Client: The target is a LysR-family transcriptional regulator from Heliorestis, possibly just one domain of it: MNFNQLKVFCLVAEVKSFSKAAKLAHLTQPAISSQIQSLESTLGATLFTRTSTGVYLTDAGQVAHHYIKKMLLIQEELNDQLRLHDQYLP

The starting binder is an 84-residue minibinder: MEVFEDEDNLLDFVDQMIGRSEDPEIRELKENMDEVLSKFEDLFEKALNSSGEFEVALKNKDGKVVLRAYLRKGDDGLFYLELQ

Structure prediction before any mutation:
Amino acid sequence: MNFNQLKVFCLVAEVKSFSKAAKLAHLTQPAISSQIQSLESTLGATLFTRTSTGVYLTDAGQVAHHYIKKMLLIQEELNDQLRLHDQYLP
Amino acid sequence: MEVFEDEDNLLDFVDQMIGRSEDPEIRELKENMDEVLSKFEDLFEKALNSSGEFEVALKNKDGKVVLRAYLRKGDDGLFYLELQ
């Protein structure tokens, strides 16, 4: 499990399509779906379901989405704190 | 029979159907998923631009047809896919 997979997960949840997410990320569609399948295997749950109107989070996907957003916010906070240290040091 | 609003939704279905299949012959198509998706893009364009039903057959490395798909545009503006 890595942060690129978590970012791809959030992107698919937002745009409701693997095909659209691939276009936005400048990746192939199989690359997007492979990253989601790897994440699903690691978490032991199917995170998305498809209907005629789009791709949507399952119940497990909703739970994962809640925690994954927190993990990405913590990553961003770490990066921000390290940038502040670099600005103050010669 | 599967129903789709647009091309992106069709491609999402094809990707998941092949990638999550328990049938070894269908899973083998995953090795050339970009080509498979391109064939479904072409199929969608035909159904979008013309009346009627359009077919694609996906073959394994030995030339055996492992999947047939038939796509048409309905009067409701939705797209209908039948698999064999």

Where do they meet?

Consultant: Every structure and binding verdict here comes from computation, with no measurement behind it. The target offers helical residues, including Phe18, Ser19, Lys23, Gln29, Pro30, Ser33 and Glu40, and a strand and loop running from Arg50 to Thr53. The binder lays its first strand and first two helices against this surface.

Client: Is Asp15Glu better, worse or the same for binding, compared with the starting design?

Consultant: Far worse, by prediction. Asp15, in the binder's first helix, hydrogen-bonds to target Gln29 and Ser33 and rests against Gln29. The mutant has no reliable placement on the target. Glutamate keeps the charge but adds a carbon, so reach probably matters here.

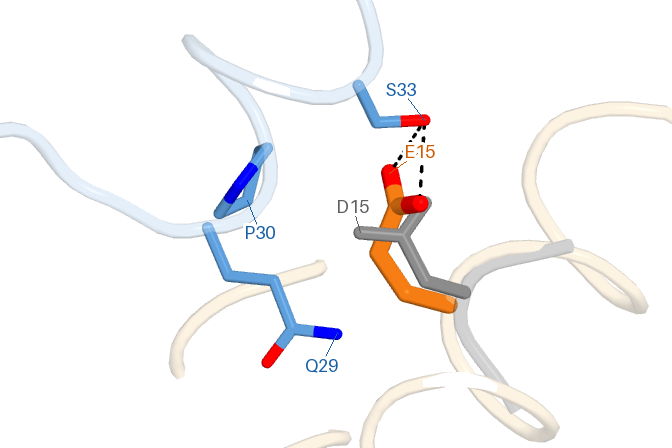
Asp15Glu beside target Gln29, Pro30 and Ser33, with the old side chain gray, the new one orange and target residues blue. The close-ups each come from a single predicted structure, whose polar contacts are dashed; the text goes by what most predictions agree on, which may be fewer bonds.

Client: Could Asp34Glu cost the binder some of its grip?

Consultant: No, the predicted grip tightens. Asp34, in the second helix, only leans on target Pro30. Glutamate keeps that contact and also reaches target Thr28, packing against it and forming a hydrogen bond. The extra carbon seems to bring the carboxylate within range of a partner. This mutant becomes the working design.

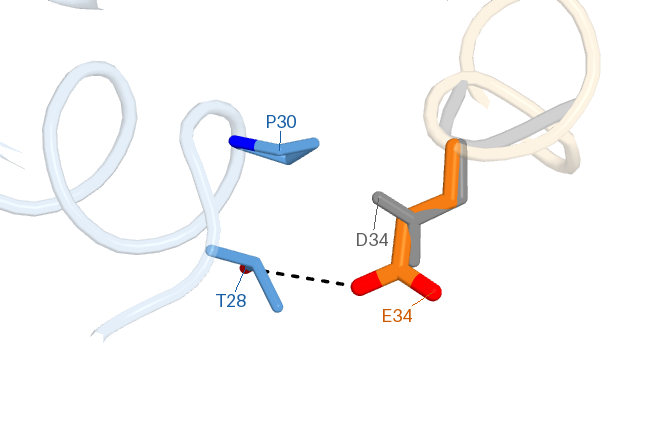
Asp34Glu with target Thr28 and Pro30.

Client: With Glu34 in place, does Asp15Glu give tighter, looser or the same binding?

Consultant: Much looser in the model. Aspartate's bonds to target Gln29 and Ser33 again give way to an uncertain placement. The gain on the second helix does not make the longer side chain acceptable on the first.

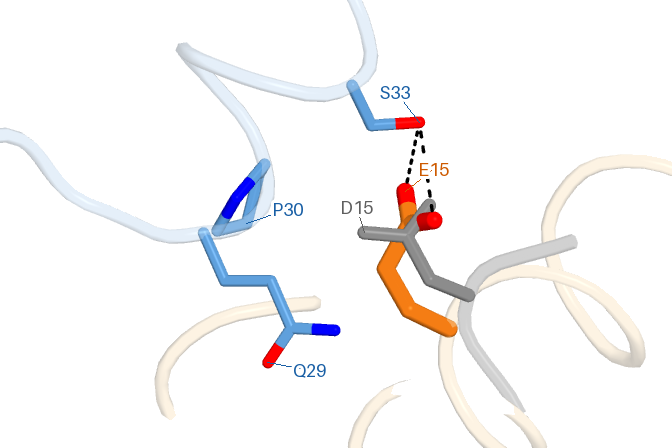
Asp15Glu with target Gln29, Pro30 and Ser33.

Client: How does Glu2Asp compare with the working design in affinity?

Consultant: It is predicted to fall far short. Glu2, on the binder's first strand, forms a salt bridge with target Arg50. Aspartate holds no lasting contact, and the binder sits differently. The shorter acid probably cannot span the gap to the arginine.

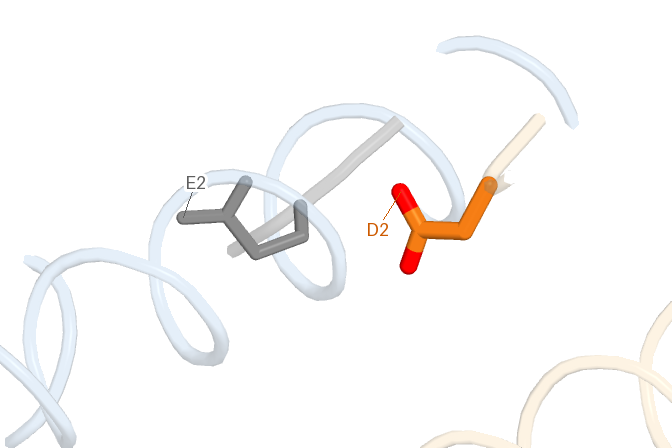
Glu2Asp with the two binders superposed and no target residue near enough to draw.

Client: What verdict would you give Asp8Tyr?

Consultant: Unfavourable; predicted binding drops sharply. Asp8, in the first helix, hydrogen-bonds to target Ser19, lies against Ser19 and Lys20, and pairs with the charge of Lys23. With tyrosine, no dependable binding arrangement emerges. A bulky neutral ring cannot make that salt bridge and may crowd this lysine-rich patch.

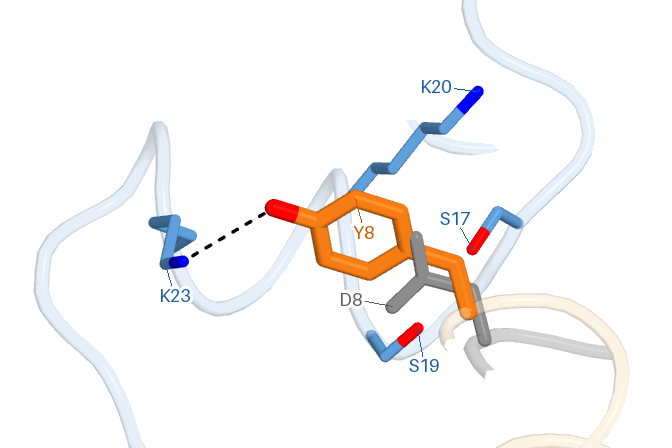
Asp8Tyr with target Ser17, Ser19, Lys20 and Lys23.

Client: Is Asp12Glu better, worse or the same?

Consultant: The prediction is far worse. Binder Asp12 hydrogen-bonds to target Ser17 and to the backbone of Phe18 and Ser19, while nestling against Ser17, Phe18 and Val55. The mutant's position on the target is uncertain. Backbone partners have little freedom to move, so an extra carbon likely pushes the carboxylate out of register.

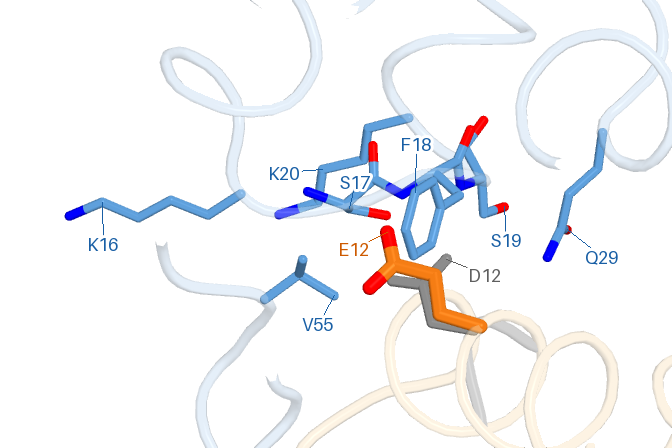
Asp12Glu, overlaid on the earlier design's pose, with target Ser17, Phe18, Ser19 and Val55.

Client: Could Phe4Leu weaken the binder's hold?

Consultant: Yes, the modelled hold loosens greatly. Phe4, on the first strand, lies against target Arg50. Leucine keeps no stable contact, and the binding arrangement changes. An aromatic face can attract arginine's flat, charged end, which may be why a merely hydrophobic replacement falls short.

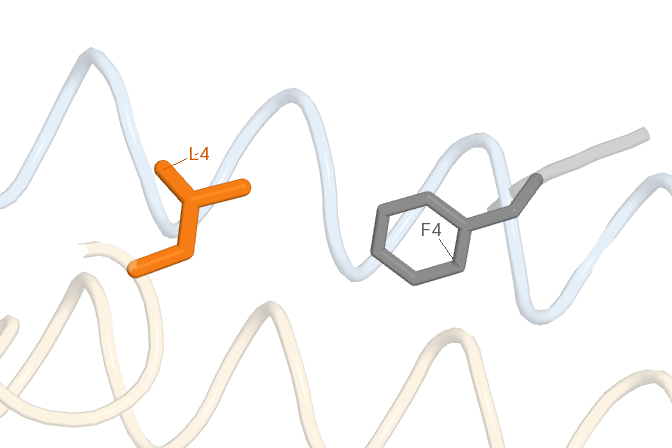
Phe4Leu with the two binders superposed and no target residue within drawing range.

Client: Give a verdict on Asn9Tyr: tighter, looser or the same?

Consultant: Far looser, as computed. Asn9, in the first helix, hydrogen-bonds to target Arg50 and the backbone of Thr51, and touches Ser52. The tyrosine mutant finds no convincing placement. A small amide can both donate and accept hydrogen bonds at short range, and the large ring probably cannot reproduce that geometry.

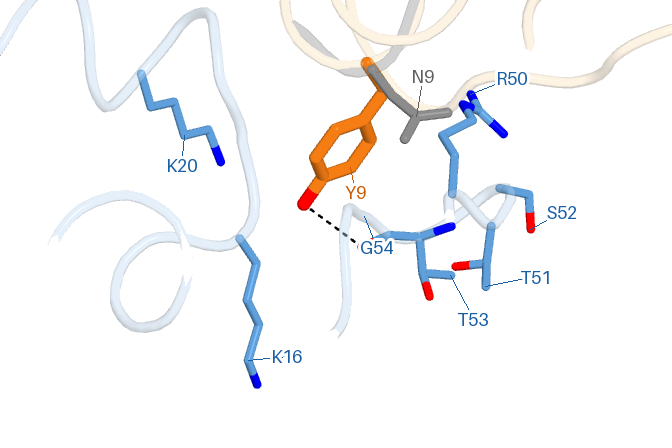
Asn9Tyr with target Arg50, Thr51, Ser52 and Thr53.

Client: How does Phe13Leu measure up against the working design?

Consultant: Its expected affinity is much lower. Phe13, in the first helix, is another ring resting on target Arg50. Leucine loses that contact and the binder shifts, as at binder position 4. This suggests the arginine favors a broad, flat partner.

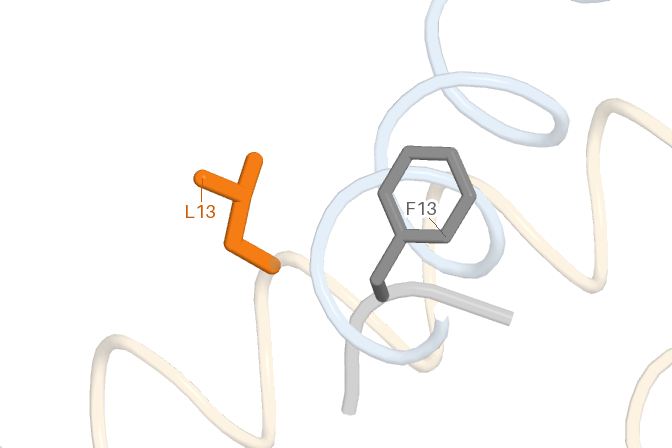
Phe13Leu with the two binders superposed and no target residue close enough to show.

Client: What is your verdict on Leu37Ala?

Consultant: Unfavourable, with a large predicted loss. Leu37, in the second helix, covers target Gln29 and Pro30. With alanine, the model cannot place the binder with confidence. A lone methyl group presumably leaves too little nonpolar surface against the proline ring.

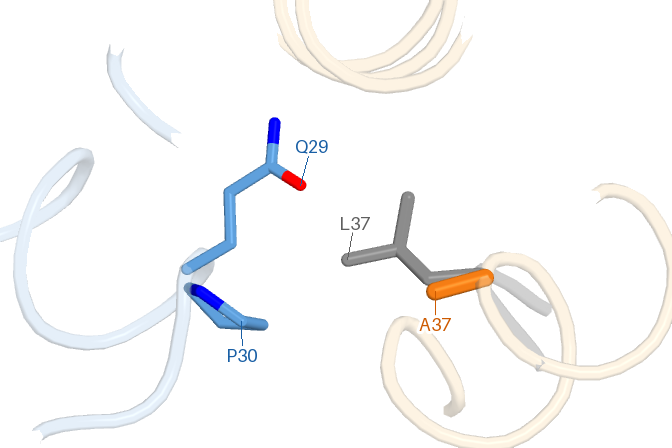
Leu37Ala with target Gln29 and Pro30.

Client: Does Phe13His come out better, worse or the same?

Consultant: Far worse in the prediction. Histidine still lies against target Arg50, as phenylalanine does, so the contacts alone do not explain the drop. Taken with the leucine mutant, it suggests that this position needs a ring that is both sizeable and nonpolar.

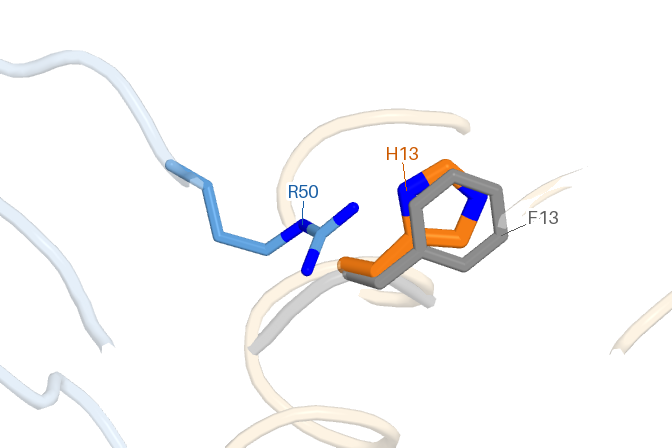
Phe13His with target Arg50.

Client: Could Asn9Ala cost the binder some grip?

Consultant: Yes, a great deal of its predicted grip. Alanine cannot make asparagine's side-chain hydrogen bonds around target Arg50 and Thr51, and the placement becomes unreliable. Since a small replacement fares as poorly as tyrosine, the amide itself probably matters, beyond any question of crowding.

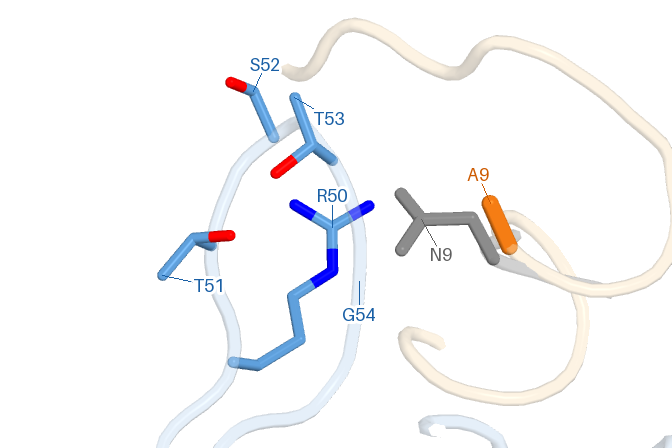
Asn9Ala with target Arg50, Thr51, Ser52, Thr53 and Gly54.

Client: Tighter, looser or the same for Val3Ile?

Consultant: About the same in the model. Both side chains touch target Ser52 from the first strand. The mutant also shows a hydrogen bond from its backbone to target Arg50, but that brings no clear benefit. The extra carbon seems tolerated, and the working design keeps valine.

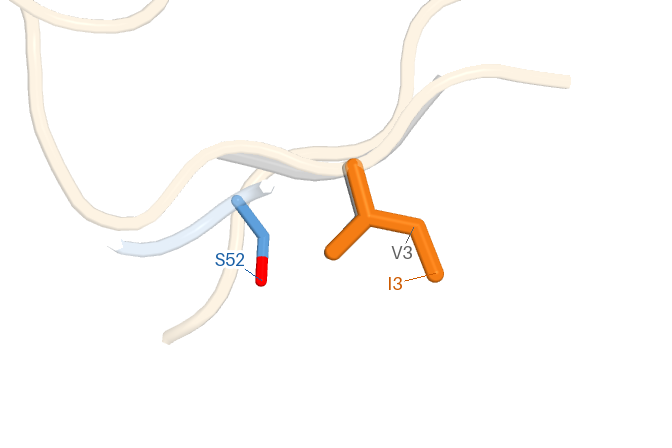
Val3Ile with target Ser52.

Client: How does Arg20Leu compare in affinity?

Consultant: It is expected to fall well below the working design. Arg20, in the first helix, forms a salt bridge with target Glu40, whereas leucine finds no steady partner. Binder Gln16 gains a contact with target Arg50, but Glu2 loses its salt bridge, and Val3 and Glu5 lose their contacts with target Ser52. The charge pair at position 20 may help keep the whole binder aligned.

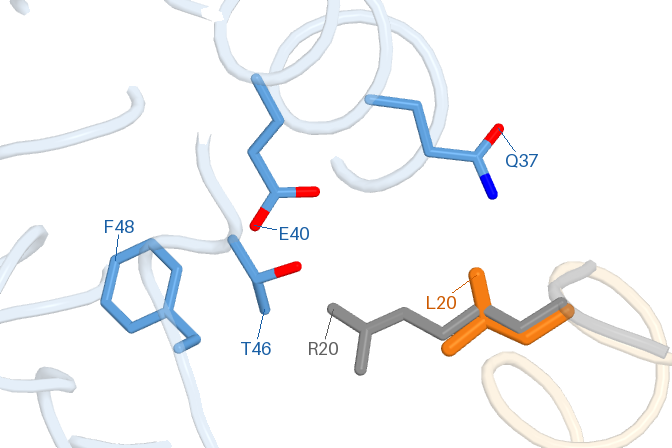
Arg20Leu with target Gln37, Glu40, Thr46 and Phe48.

Client: What verdict does Gly19Leu get?

Consultant: Favourable; predicted binding goes up. Gly19, in the first helix, only grazes target Gln37, while leucine settles against target Ser33. Binder Asp15 gives up its contacts with target Gln29, and binder Lys30 its hydrogen bond to target Gln37, yet the balance improves. Leucine may fill empty space, and it generally supports a helix better than glycine. The working design now carries Leu19 and Glu34.

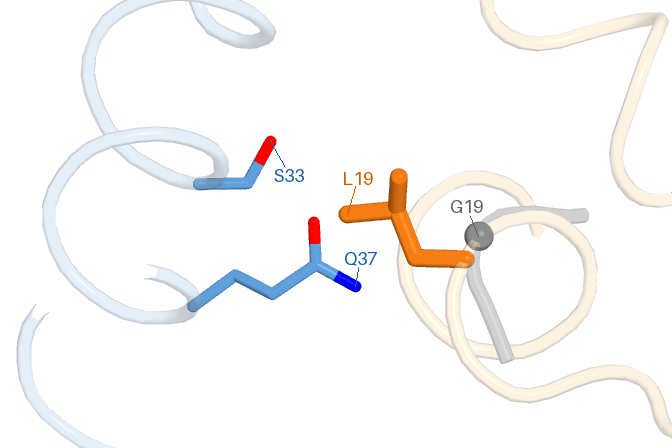
Gly19Leu with target Ser33 and Gln37.

Client: Is Gln16Gly better, worse or the same?

Consultant: Much worse, by prediction. Binder Gln16 rests on target Phe18, whereas glycine merely brushes target Arg50. Binder Asp15 gains a salt bridge to that arginine and Leu19 meets target Gln37, but binder Arg20 comes close to the like charge of Arg50. Binder Glu2, Val3 and Phe4 lose contacts with target Arg50 and Ser52. Removing the side chain likely lets the helix slip.

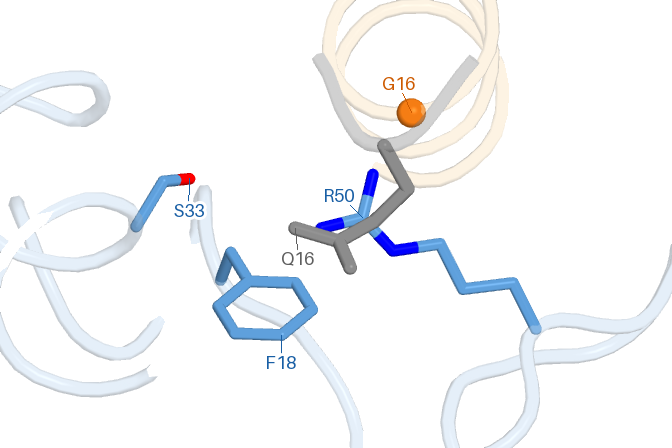
Gln16Gly with target Phe18, Ser33 and Arg50.

Client: Now that Leu19 is present, could Asp15Glu loosen the grip?

Consultant: Yes, the predicted grip loosens greatly. Asp15 now bonds only to target Ser33, and glutamate keeps that bond while regaining a hydrogen bond and packing with target Gln29. But binder Val3 and Glu5 lose their contacts with target Ser52, and Asn9 its bond to target Arg50. In all three backgrounds, the longer side chain seems incompatible with the binder's overall fit, even when its own contacts look good.

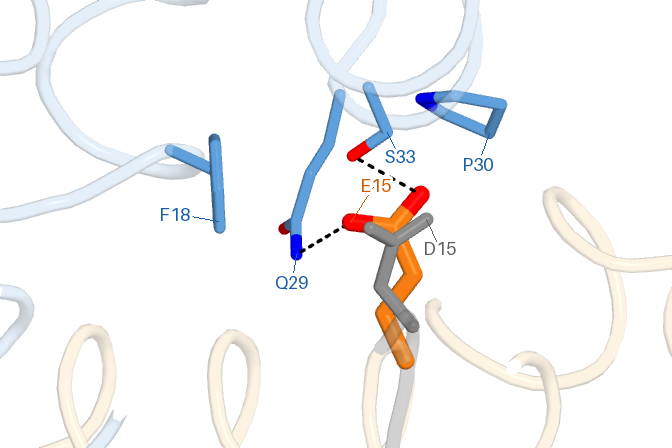
Asp15Glu with target Phe18, Gln29, Pro30 and Ser33.

Client: Give a verdict on Ser38Ala: tighter, looser or the same?

Consultant: Essentially the same, as modelled. Neither side chain at this second-helix position keeps a contact with the target, so the hydroxyl seems to matter little. Serine stays.

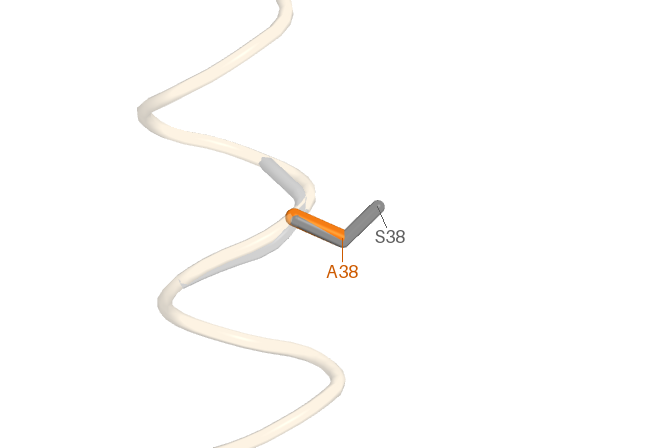
Ser38Ala, with no target residue near enough to draw.

Client: Which design is best overall?

Consultant: The one carrying Asp34Glu and Gly19Leu, which has a confidently modelled interface and is predicted to bind far better than the start: MEVFEDEDNLLDFVDQMILRSEDPEIRELKENMEEVLSKFEDLFEKALNSSGEFEVALKNKDGKVVLRAYLRKGDDGLFYLELQ

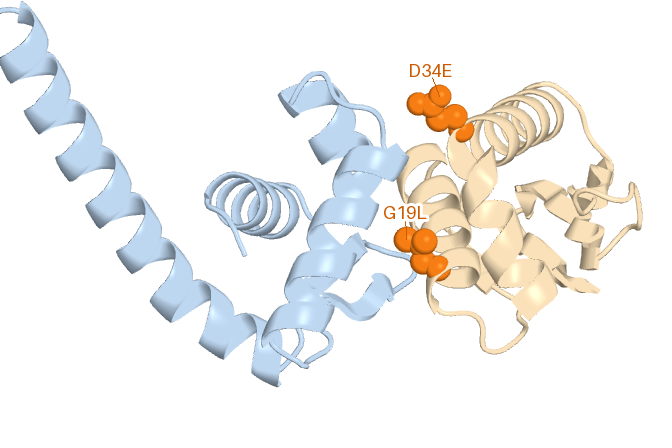
The final complex, with the target pale blue, the binder pale orange and the side chains that differ from the start as orange spheres.

Client: So what does this target want from a binder?

Consultant: The predictions favor surrounding target Arg50 with a long acid at binder position 2, phenylalanines at 4 and 13, and asparagine at 9. On the first helix they favor aspartates at 8, 12 and 15, facing target Lys23, the Ser17 to Ser19 stretch and Ser33, respectively. That helix also does best with glutamine at 16 against target Phe18, leucine at 19 against Ser33, and arginine at 20 opposite Glu40. On the second helix, leucine at 37 covers target Pro30 and glutamate at 34 reaches Thr28. Binder positions 3 and 38 tolerate the small changes tried.

The predictions argue against lengthening the acids at 12 and 15, shortening the one at 2, removing the charges at 8 and 20, replacing the two phenylalanines or Asn9, or trimming the side chains at 16 and 37. Above all, they favor matching each side chain's reach to its partner, and adding contact only where the rest of the binder stays seated.